# Mutating a minibinder against a putative transcriptional regulator from Coprothermobacter

The target is a putative transcriptional regulator from Coprothermobacter, or possibly one domain of it.

Target sequence: MLEDNNDLTSKSTNELLACTDSASMEVFRALFRLIRVHGQLVFRMTAQKGFFPGQAVAVSAIARKPGISQRELADCLHVAPPTVANMLKSLEKAGFVEKKIDSVDQRFVRLQLTEKGVNAAENVDKIFSEICEVSLEGLDDEKKQVLIDLLSKITENMMRHLNNLGGASKDDKTAQ

Starting binder sequence: MSELEKLIKKFEKKLDKLENANFDDPEEFADLYEEASDILEEIFDLAENNKKEFKQALQLSLKFFKAWQKAYQKYFQ

Predicted complex (target, then binder):
């Protein structure tokens, strides 16, 4: 409104800024706020049960796939193997997880929850179920599908651009 | 110092605590996270009619995410 101060150069500048119009910027504000508020819910609700957020995520993943390997856990959580190794050290120290050597191939380590870990996983599952129910209240299946489609389109646009940037790194064909 | 500059300084101080402090109580972490998030929304509200300030607030959102990721990794070790 008043940022245009009667200068024709200001009108040319506004045309350049049309690529980052107010509606587009509000989309990104909303997306970032969604991530923050979701995190706020997770942190508050897990903290009320005595957990840090990272413990909750890993424990839930192991509960869904008892006997999961470290490699499989890293893939499931989309984190690097050293990060998973550090996660498991912490969880084992806290008494949530135990490692079992695979009876067929002793180089494989299988992950299992302790009794304390099973109880923790049940609390985590209740927290995430409650977050899901509260967050999506009032959205019917049609609205959920529209939201999925819109978010998927944005993600695909970003992934396509990442692939183009990886093409500039001339030997990297798996750029993301 | 403008109201926006004061809020940004306050926000960055909270982010520094999130990233660098050791928390024994996960509720202290949750409290600090909420405080930082609330300040960031105040920054967006002040910046809503100024595109440069709004873009600055978007950059602060990314800074918040990075600080959170560092704190998250710390409490997994």
């Amino acid at each position: 409104m008043l940022e245009d101060n009667n200068d024709l150069t200001s009108k040319s500048t506004n045309e350049l800024l049309a690529c980052t119009d107010s509606a587009s910027m509000e989309v990104f504000r909303a997306l970032f706020r969604l991530i923050r508020v979701h995190g706020q819910l997770v942190f508050r609700m897990t903290a009320q049960k005595g957990f840090f957020p990272g413990q909750a995520v890993a424990v839930s993943a192991i509960a869904r796939k008892p006997g999961i390997s470290q490699r499989e856990l890293a893939d499931c959580l989309h984190v690097a193997p050293p990060t998973v190794a550090n996660m498991l050290k912490s969880l084992e120290k806290a008494g949530f997880v135990e490692k079992k050597i695979d009876s067929v191939d002793q180089r494989f380590v299988r992950l299992q929850l302790t009794e304390k870990g099973v109880n923790a996983a049940e609390n985590v599952d209740k927290i995430f179920s409650e977050i899901c129910e509260v967050s999506l209240e009032g959205l019917d299946d049609e609205k959920k599908q529209v939201l999925i489609d819109l978010l998927s389109k944005i993600t695909e646009n970003m992934m396509r651009h990442l692939n183009n940037l990886g093409g500039a790194s001339k030997d990297d064909k798996t750029a993301q | 110092m403008s109201e926006l500059e004061k809020l940004i300084k306050k926000f960055e101080k909270k982010l520094d605590k999130l990233e660098n402090a050791n928390f024994d109580d996960p509720e202290e972490f949750a409290d600090l996270y909420e405080e930082a998030s609330d300040i960031l929304e105040e920054i967006f509200d002040l910046a809503e009619n100024n595109k440069k300030e709004f873009k600055q607030a978007l950059q602060l959102s990314l800074k918040f995410f990075k600080a959170w990721q560092k704190a998250y990794q710390k409490y997994f070790q």

All structures and binding outcomes here are computer predictions, not measurements.

## Round 1: tryptophan 68 to glutamine

Glutamine at this site in the binder's third helix is expected to help, and the variant becomes the baseline. Like the tryptophan, it packs against the target's Phe43. Elsewhere, the binder's Ser37 gains a hydrogen bond to target Gln40 and its Phe65 reaches target Ile35, while two packing contacts disappear. The smaller side chain may let the helices settle more favorably.

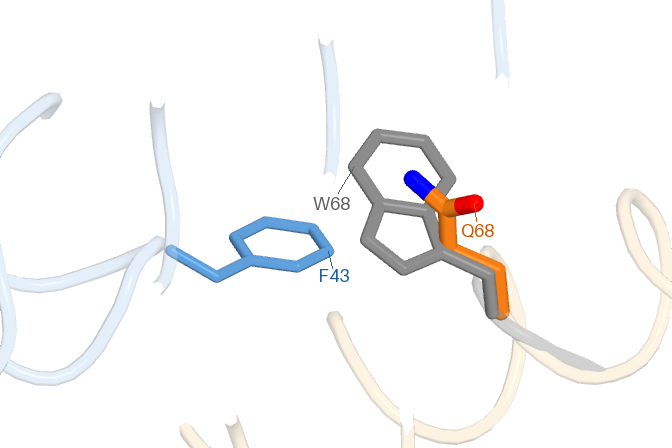
Tryptophan 68 to glutamine beside target Phe43, with the old binder laid onto the new pose, the old side chain gray, the new one orange and target residues blue. These views use one predicted model apiece and draw its polar contacts as dashes; the text counts only contacts that most of the models share.

## Round 2: alanine 30 to leucine, glutamate 34 to aspartate, phenylalanine 76 to tryptophan

Together these mutations are expected to hurt, so the baseline stands. In the binder's second helix, Leu30 still touches target Phe43 and Arg44, and Asp34 keeps the salt bridge to Arg44 while adding a hydrogen bond to target Gln40. Near the binder's end, Trp76 loses phenylalanine's contact with target Val79 and its backbone hydrogen bond to target Met87. Binder Pro26 also loses some packing and Glu27 its salt bridge, suggesting that added bulk shifts the second helix.

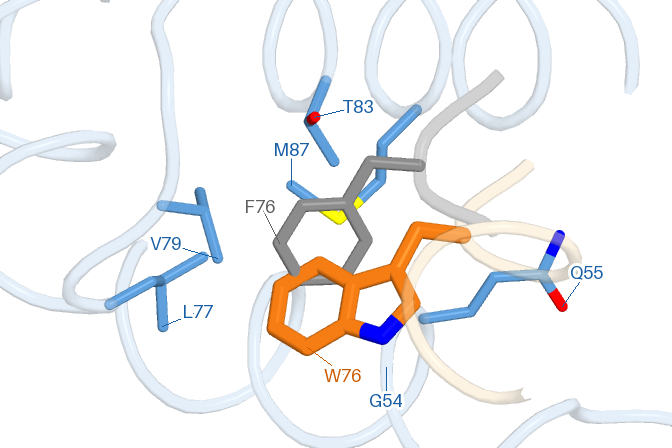
Phenylalanine 76 to tryptophan, with target Gly54, Val79, Thr83 and Met87.

## Round 3: aspartate 31 to glycine, serine 37 to methionine, phenylalanine 76 to tyrosine

The combination is expected to hurt and is dropped. In the binder's second helix, Gly31 gives up a salt bridge to target Arg44, and Met37 trades hydrogen bonds to target Arg36 and Gln40 for packing. Binder Tyr76 keeps its neighbors but loses the backbone bond to target Met87. These polar losses could explain the result, as could glycine's tendency to destabilize helices.

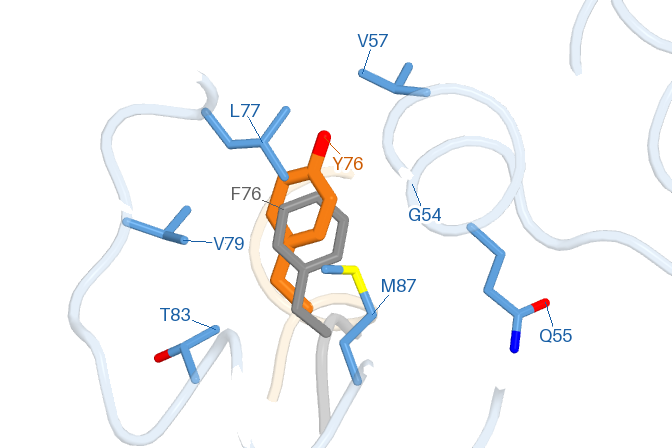
Phenylalanine 76 to tyrosine, with target Gly54, Val79, Thr83 and Met87.

## Round 4: phenylalanine 29 to tyrosine, leucine 40 to tyrosine, glutamine 68 to isoleucine

These three are also expected to hurt, and none is kept. The binder's new second-helix tyrosines preserve the old contacts, Tyr29 with target Phe43 and Tyr40 with target Arg36. Binder Ile68, however, only grazes Phe43. Its branched side chain may fit less well than glutamine, although its effect is not isolated.

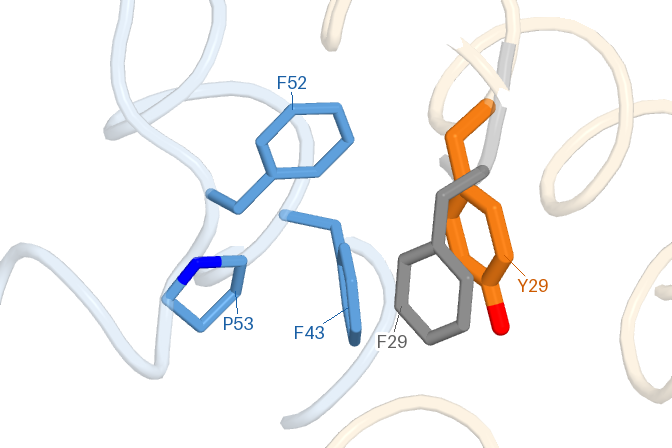
Phenylalanine 29 to tyrosine, with target Phe43, Phe52 and Pro53.

## Round 5: lysine 55 to glutamine, phenylalanine 64 to tyrosine, lysine 74 to methionine

This third-helix set is expected to help and forms the new baseline. Binder Gln55 loses lysine's contact with target Leu17, Tyr64 packs on target Arg36 as phenylalanine did, and position 74 still has no steady partner. Binder Ala71 and Tyr72 gain packing on target Phe43 and Val57 respectively, while contacts with target Met25, Phe28 and Phe32 are lost. This exchange does not clearly explain the gain.

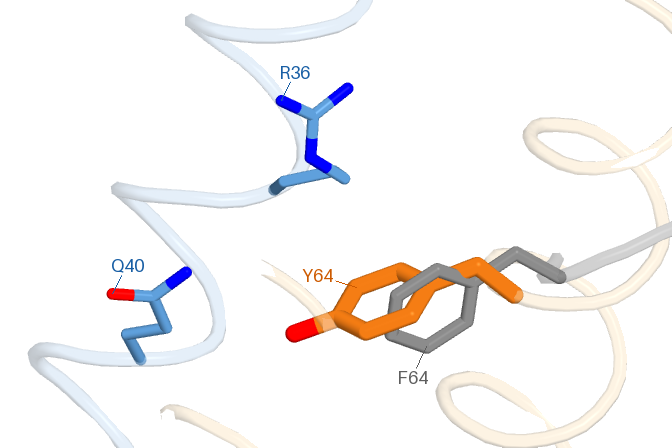
Phenylalanine 64 to tyrosine, with target Arg36 and Gln40.

## Round 6: glutamate 27 to alanine

Alanine here, early in the binder's second helix, is expected to make little difference and is not adopted. It removes a salt bridge to target Arg44 and most of the packing on target Ala47. The bridge seems dispensable, perhaps because binder Asp31 and Glu34 also pair with that arginine.

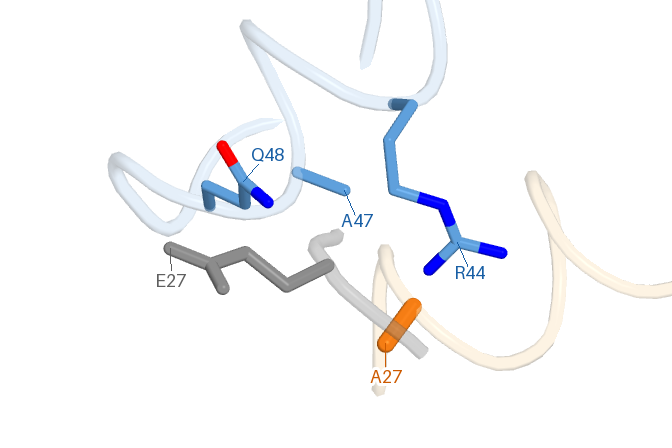
Glutamate 27 to alanine, with target Arg44, Ala47 and Gln48.

## Round 7: methionine 1 to proline

Changing the binder's first residue leaves predicted binding about the same, and the baseline stays. Neither side chain makes steady contact with the target.

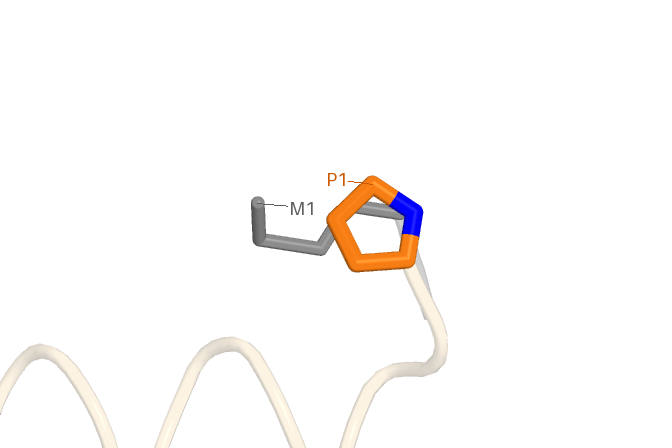
Methionine 1 to proline, with no target residue near enough to draw.

## Round 8: glutamate 41 to leucine, lysine 51 to glutamate, alanine 71 to leucine

These mutations are expected to hurt greatly and are discarded. The variant cannot be placed reliably on the target, so only the old contacts offer clues. Binder Glu41, in the second helix, forms salt bridges with target Arg29 and Arg36, which leucine cannot do. In the third helix, Lys51 has no steady partner, while Ala71 lies against target Phe43, where leucine may be too large.

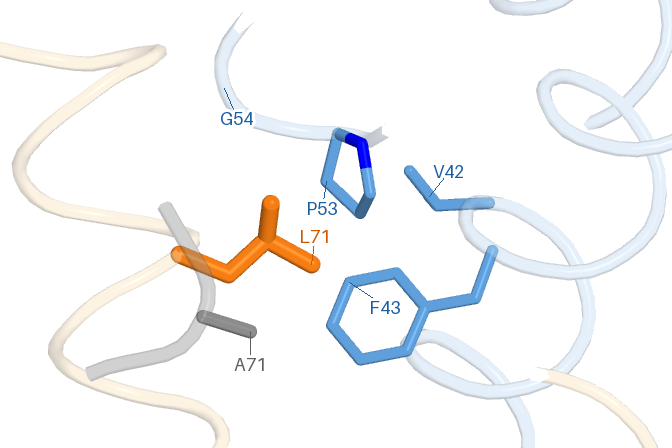
Alanine 71 to leucine, laid onto the earlier design's pose, with target Val42, Phe43, Pro53 and Gly54.

## Round 9: aspartate 25 to asparagine, serine 37 to threonine, glutamate 48 to alanine

A large loss is expected from this set, so the baseline holds. Binder positions 25, in a loop, and 48, in the second helix, have only marginal contacts beforehand. The clearest change is that binder Thr37 loses serine's hydrogen bonds to target Arg36 and Gln40, despite retaining a hydroxyl. Its extra methyl may be hard to accommodate, and removing two acids may weaken attraction to this arginine-rich surface.

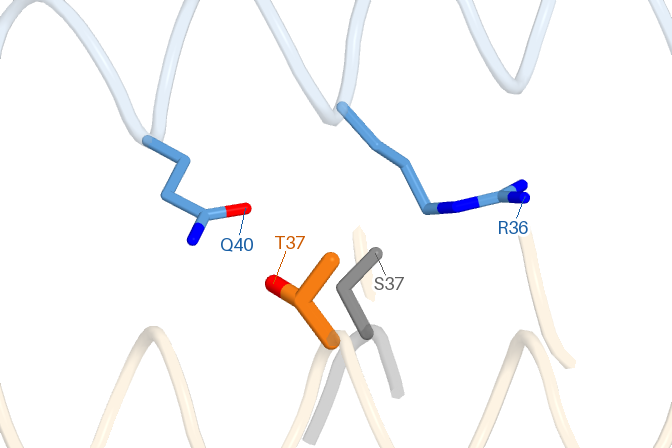
Serine 37 to threonine, with target Arg36 and Gln40.

## Round 10: tyrosine 33 to leucine, phenylalanine 65 to isoleucine, tyrosine 75 to glycine

Removing these three aromatic rings is expected to help, and all three mutations enter the baseline. Binder Leu33, in the second helix, keeps target Phe43 but releases Gln40. In the third helix, Ile65 retains contact with target Phe32, Ile35 and Arg36, while the loop position 75 remains marginal. The binder also gains packing on target Met25, Glu26 and Phe28, though it loses Val57. Smaller side chains may allow a closer fit.

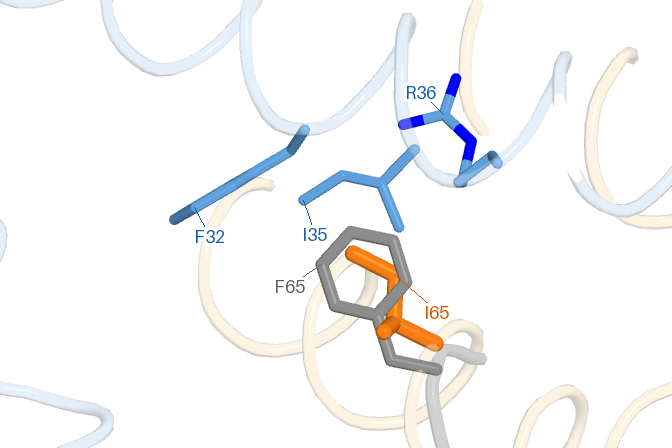
Phenylalanine 65 to isoleucine, with target Phe32, Ile35 and Arg36.

## Round 11: serine 61 to isoleucine, leucine 62 to phenylalanine, glutamine 73 to arginine

This third-helix trio is expected to hurt and is set aside. Binder Ile61 still touches target Phe32 but cannot supply serine's hydrogen bond to target Arg36. Binder Phe62 loses leucine's packing on Phe32, and Arg73 loses glutamine's faint contacts. Binder Leu58 and Ile65 also shed hydrophobic contacts, suggesting that the larger residues push the helix away.

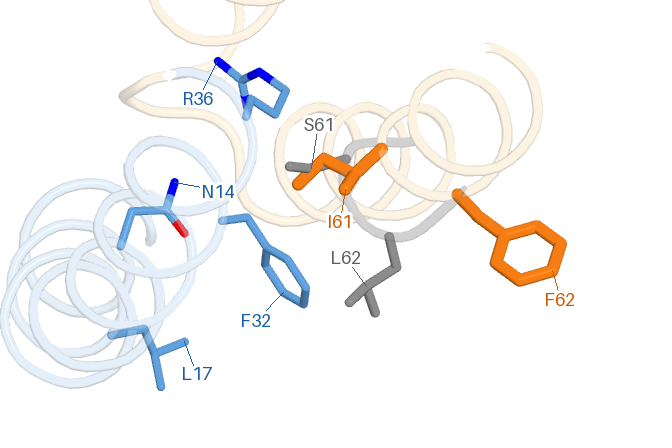
Serine 61 to isoleucine and leucine 62 to phenylalanine, with target Asn14, Leu17, Phe32 and Arg36.

## Round 12: glutamine 56 to glutamate

The added charge in the binder's third helix is expected neither to help nor to hurt, and is not kept. Neither residue steadily touches the target.

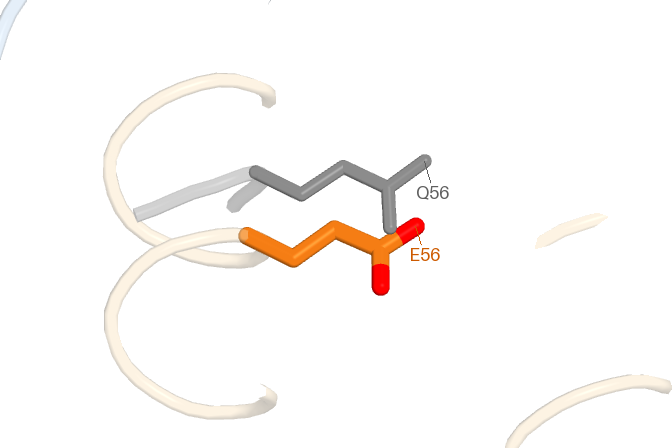
Glutamine 56 to glutamate, with no target residue within drawing range.

## Round 13: glutamate 12 to lysine, glutamine 59 to asparagine, tyrosine 72 to serine

Little change is expected from these mutations, and the baseline remains. Binder position 12, in the first helix, makes no steady contact either way. In the third helix, Asn59 loses contact with target Asn14. Binder Ser72 loses target Val42 but keeps Phe43 and Pro53, and a new backbone hydrogen bond to target Gly54 may compensate.

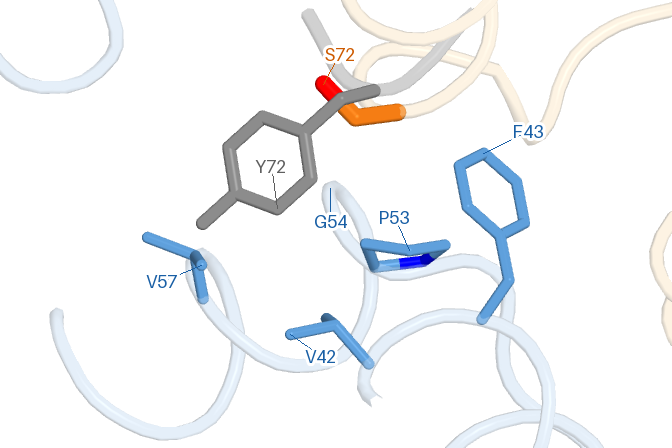
Tyrosine 72 to serine, with target Val42, Phe43, Pro53 and Gly54.

## Round 14: leucine 62 to isoleucine

This third-helix swap is expected to be neutral and is not carried forward. Binder Ile62 keeps target Phe32 and adds target Leu16, so either aliphatic isomer appears to fit.

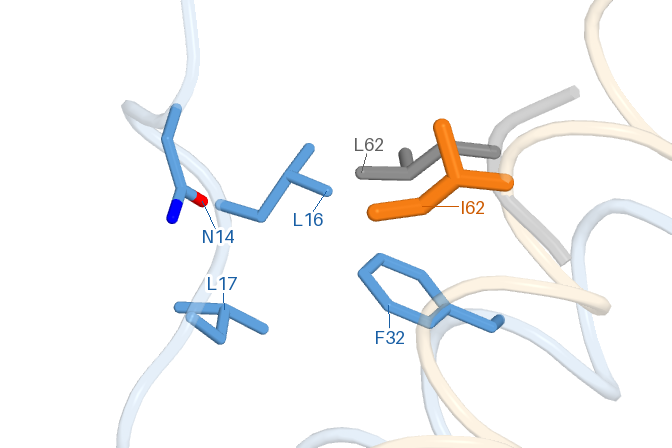
Leucine 62 to isoleucine, with target Leu16 and Phe32.

## Round 15: proline 26 to phenylalanine, glutamate 34 to glycine, tyrosine 64 to phenylalanine

Combined, these are expected to hurt, leaving the baseline in place. Binder Phe26 keeps proline's contacts with target Ala47 and the Gly50 to Phe52 loop. Binder Gly34 loses the salt bridge to target Arg44, and Phe64 lacks the hydroxyl through which tyrosine bonds to target Gln40 in the current baseline. Those polar losses are plausible causes.

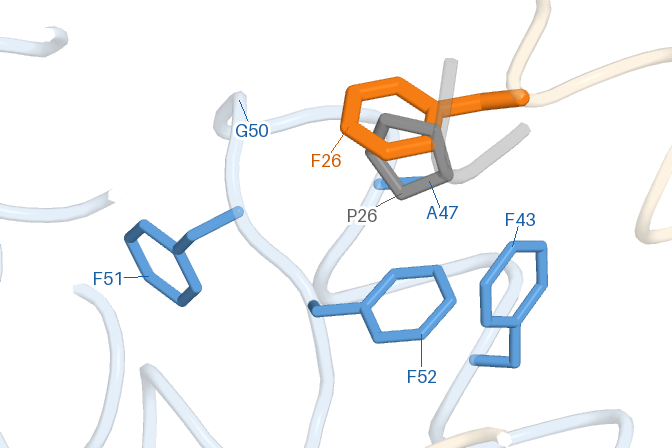
Proline 26 to phenylalanine, with target Ala47, Gly50, Phe51 and Phe52.

## Round 16: alanine 30 to isoleucine, lysine 51 to arginine, phenylalanine 54 to methionine

The set is expected to hurt and is not retained. Binder Ile30 keeps target Phe43 and Arg44, but nearby Pro26 and Glu27 lose packing, echoing the losses seen alongside leucine in round 2. In the third helix, Arg51 and Met54 both keep target Met25, but Met54 misses target Glu26 and Arg29, which the broader phenylalanine covers.

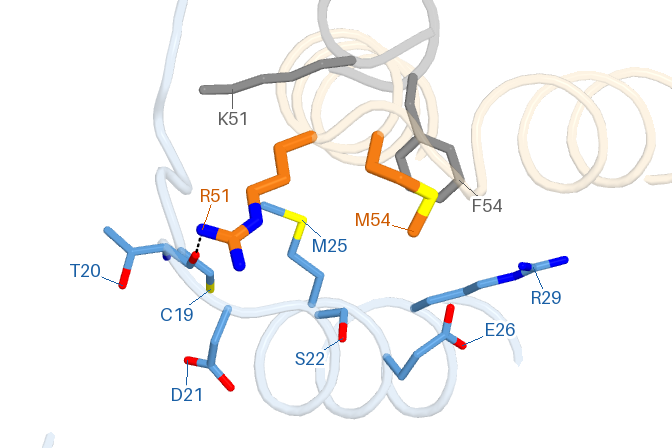
Lysine 51 to arginine and phenylalanine 54 to methionine, with target Met25, Glu26 and Arg29.

## The resulting design

The best design is the round 10 baseline, which accumulates the mutations of rounds 1, 5 and 10. It is predicted to bind far better than the starting design, with a confidently modelled interface.

Final binder sequence: MSELEKLIKKFEKKLDKLENANFDDPEEFADLLEEASDILEEIFDLAENNKKEFQQALQLSLKYIKAQQKAYQMGFQ

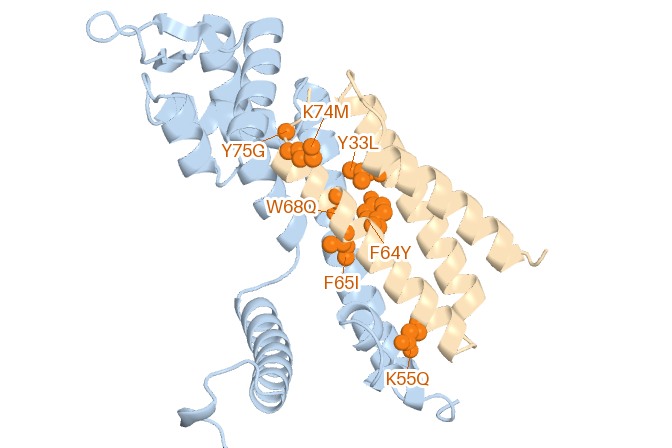
The final complex, with the target pale blue, the binder pale orange and side chains that differ from the start as orange spheres.

## What the target wants from a binder

The predictions favor a binder whose second and third helices cover the target from Met25 to Pro53. Most mutations come in groups, so preferences at single positions are largely inferred.

The target's arginines suit acidic partners: binder Glu41 for Arg29 and Arg36, Asp45 for Arg29, and Asp31 and Glu34 for Arg44. Hydroxyls on binder Ser37, Ser61 and Tyr64 supply hydrogen bonds to target Arg36 and Gln40.

The hydrophobic patches appear to prefer moderate bulk. Binder Leu58, Leu62 and Ile65 cover target Phe32, while Phe29, Leu33, Gln68 and the small Ala30 and Ala71 surround target Phe43. Glutamine is favored over tryptophan at position 68, the only gain traced to a single mutation. At either end, binder Phe54 covers target Met25 and Pro26 meets the target's loop around Phe52.

The predictions argue against enlarging binder positions 30, 37, 61 and 71, placing phenylalanine at 62, or removing the acids at 31, 34 and 41. Binder positions 1, 12, 27, 56, 59 and 72 appear more tolerant.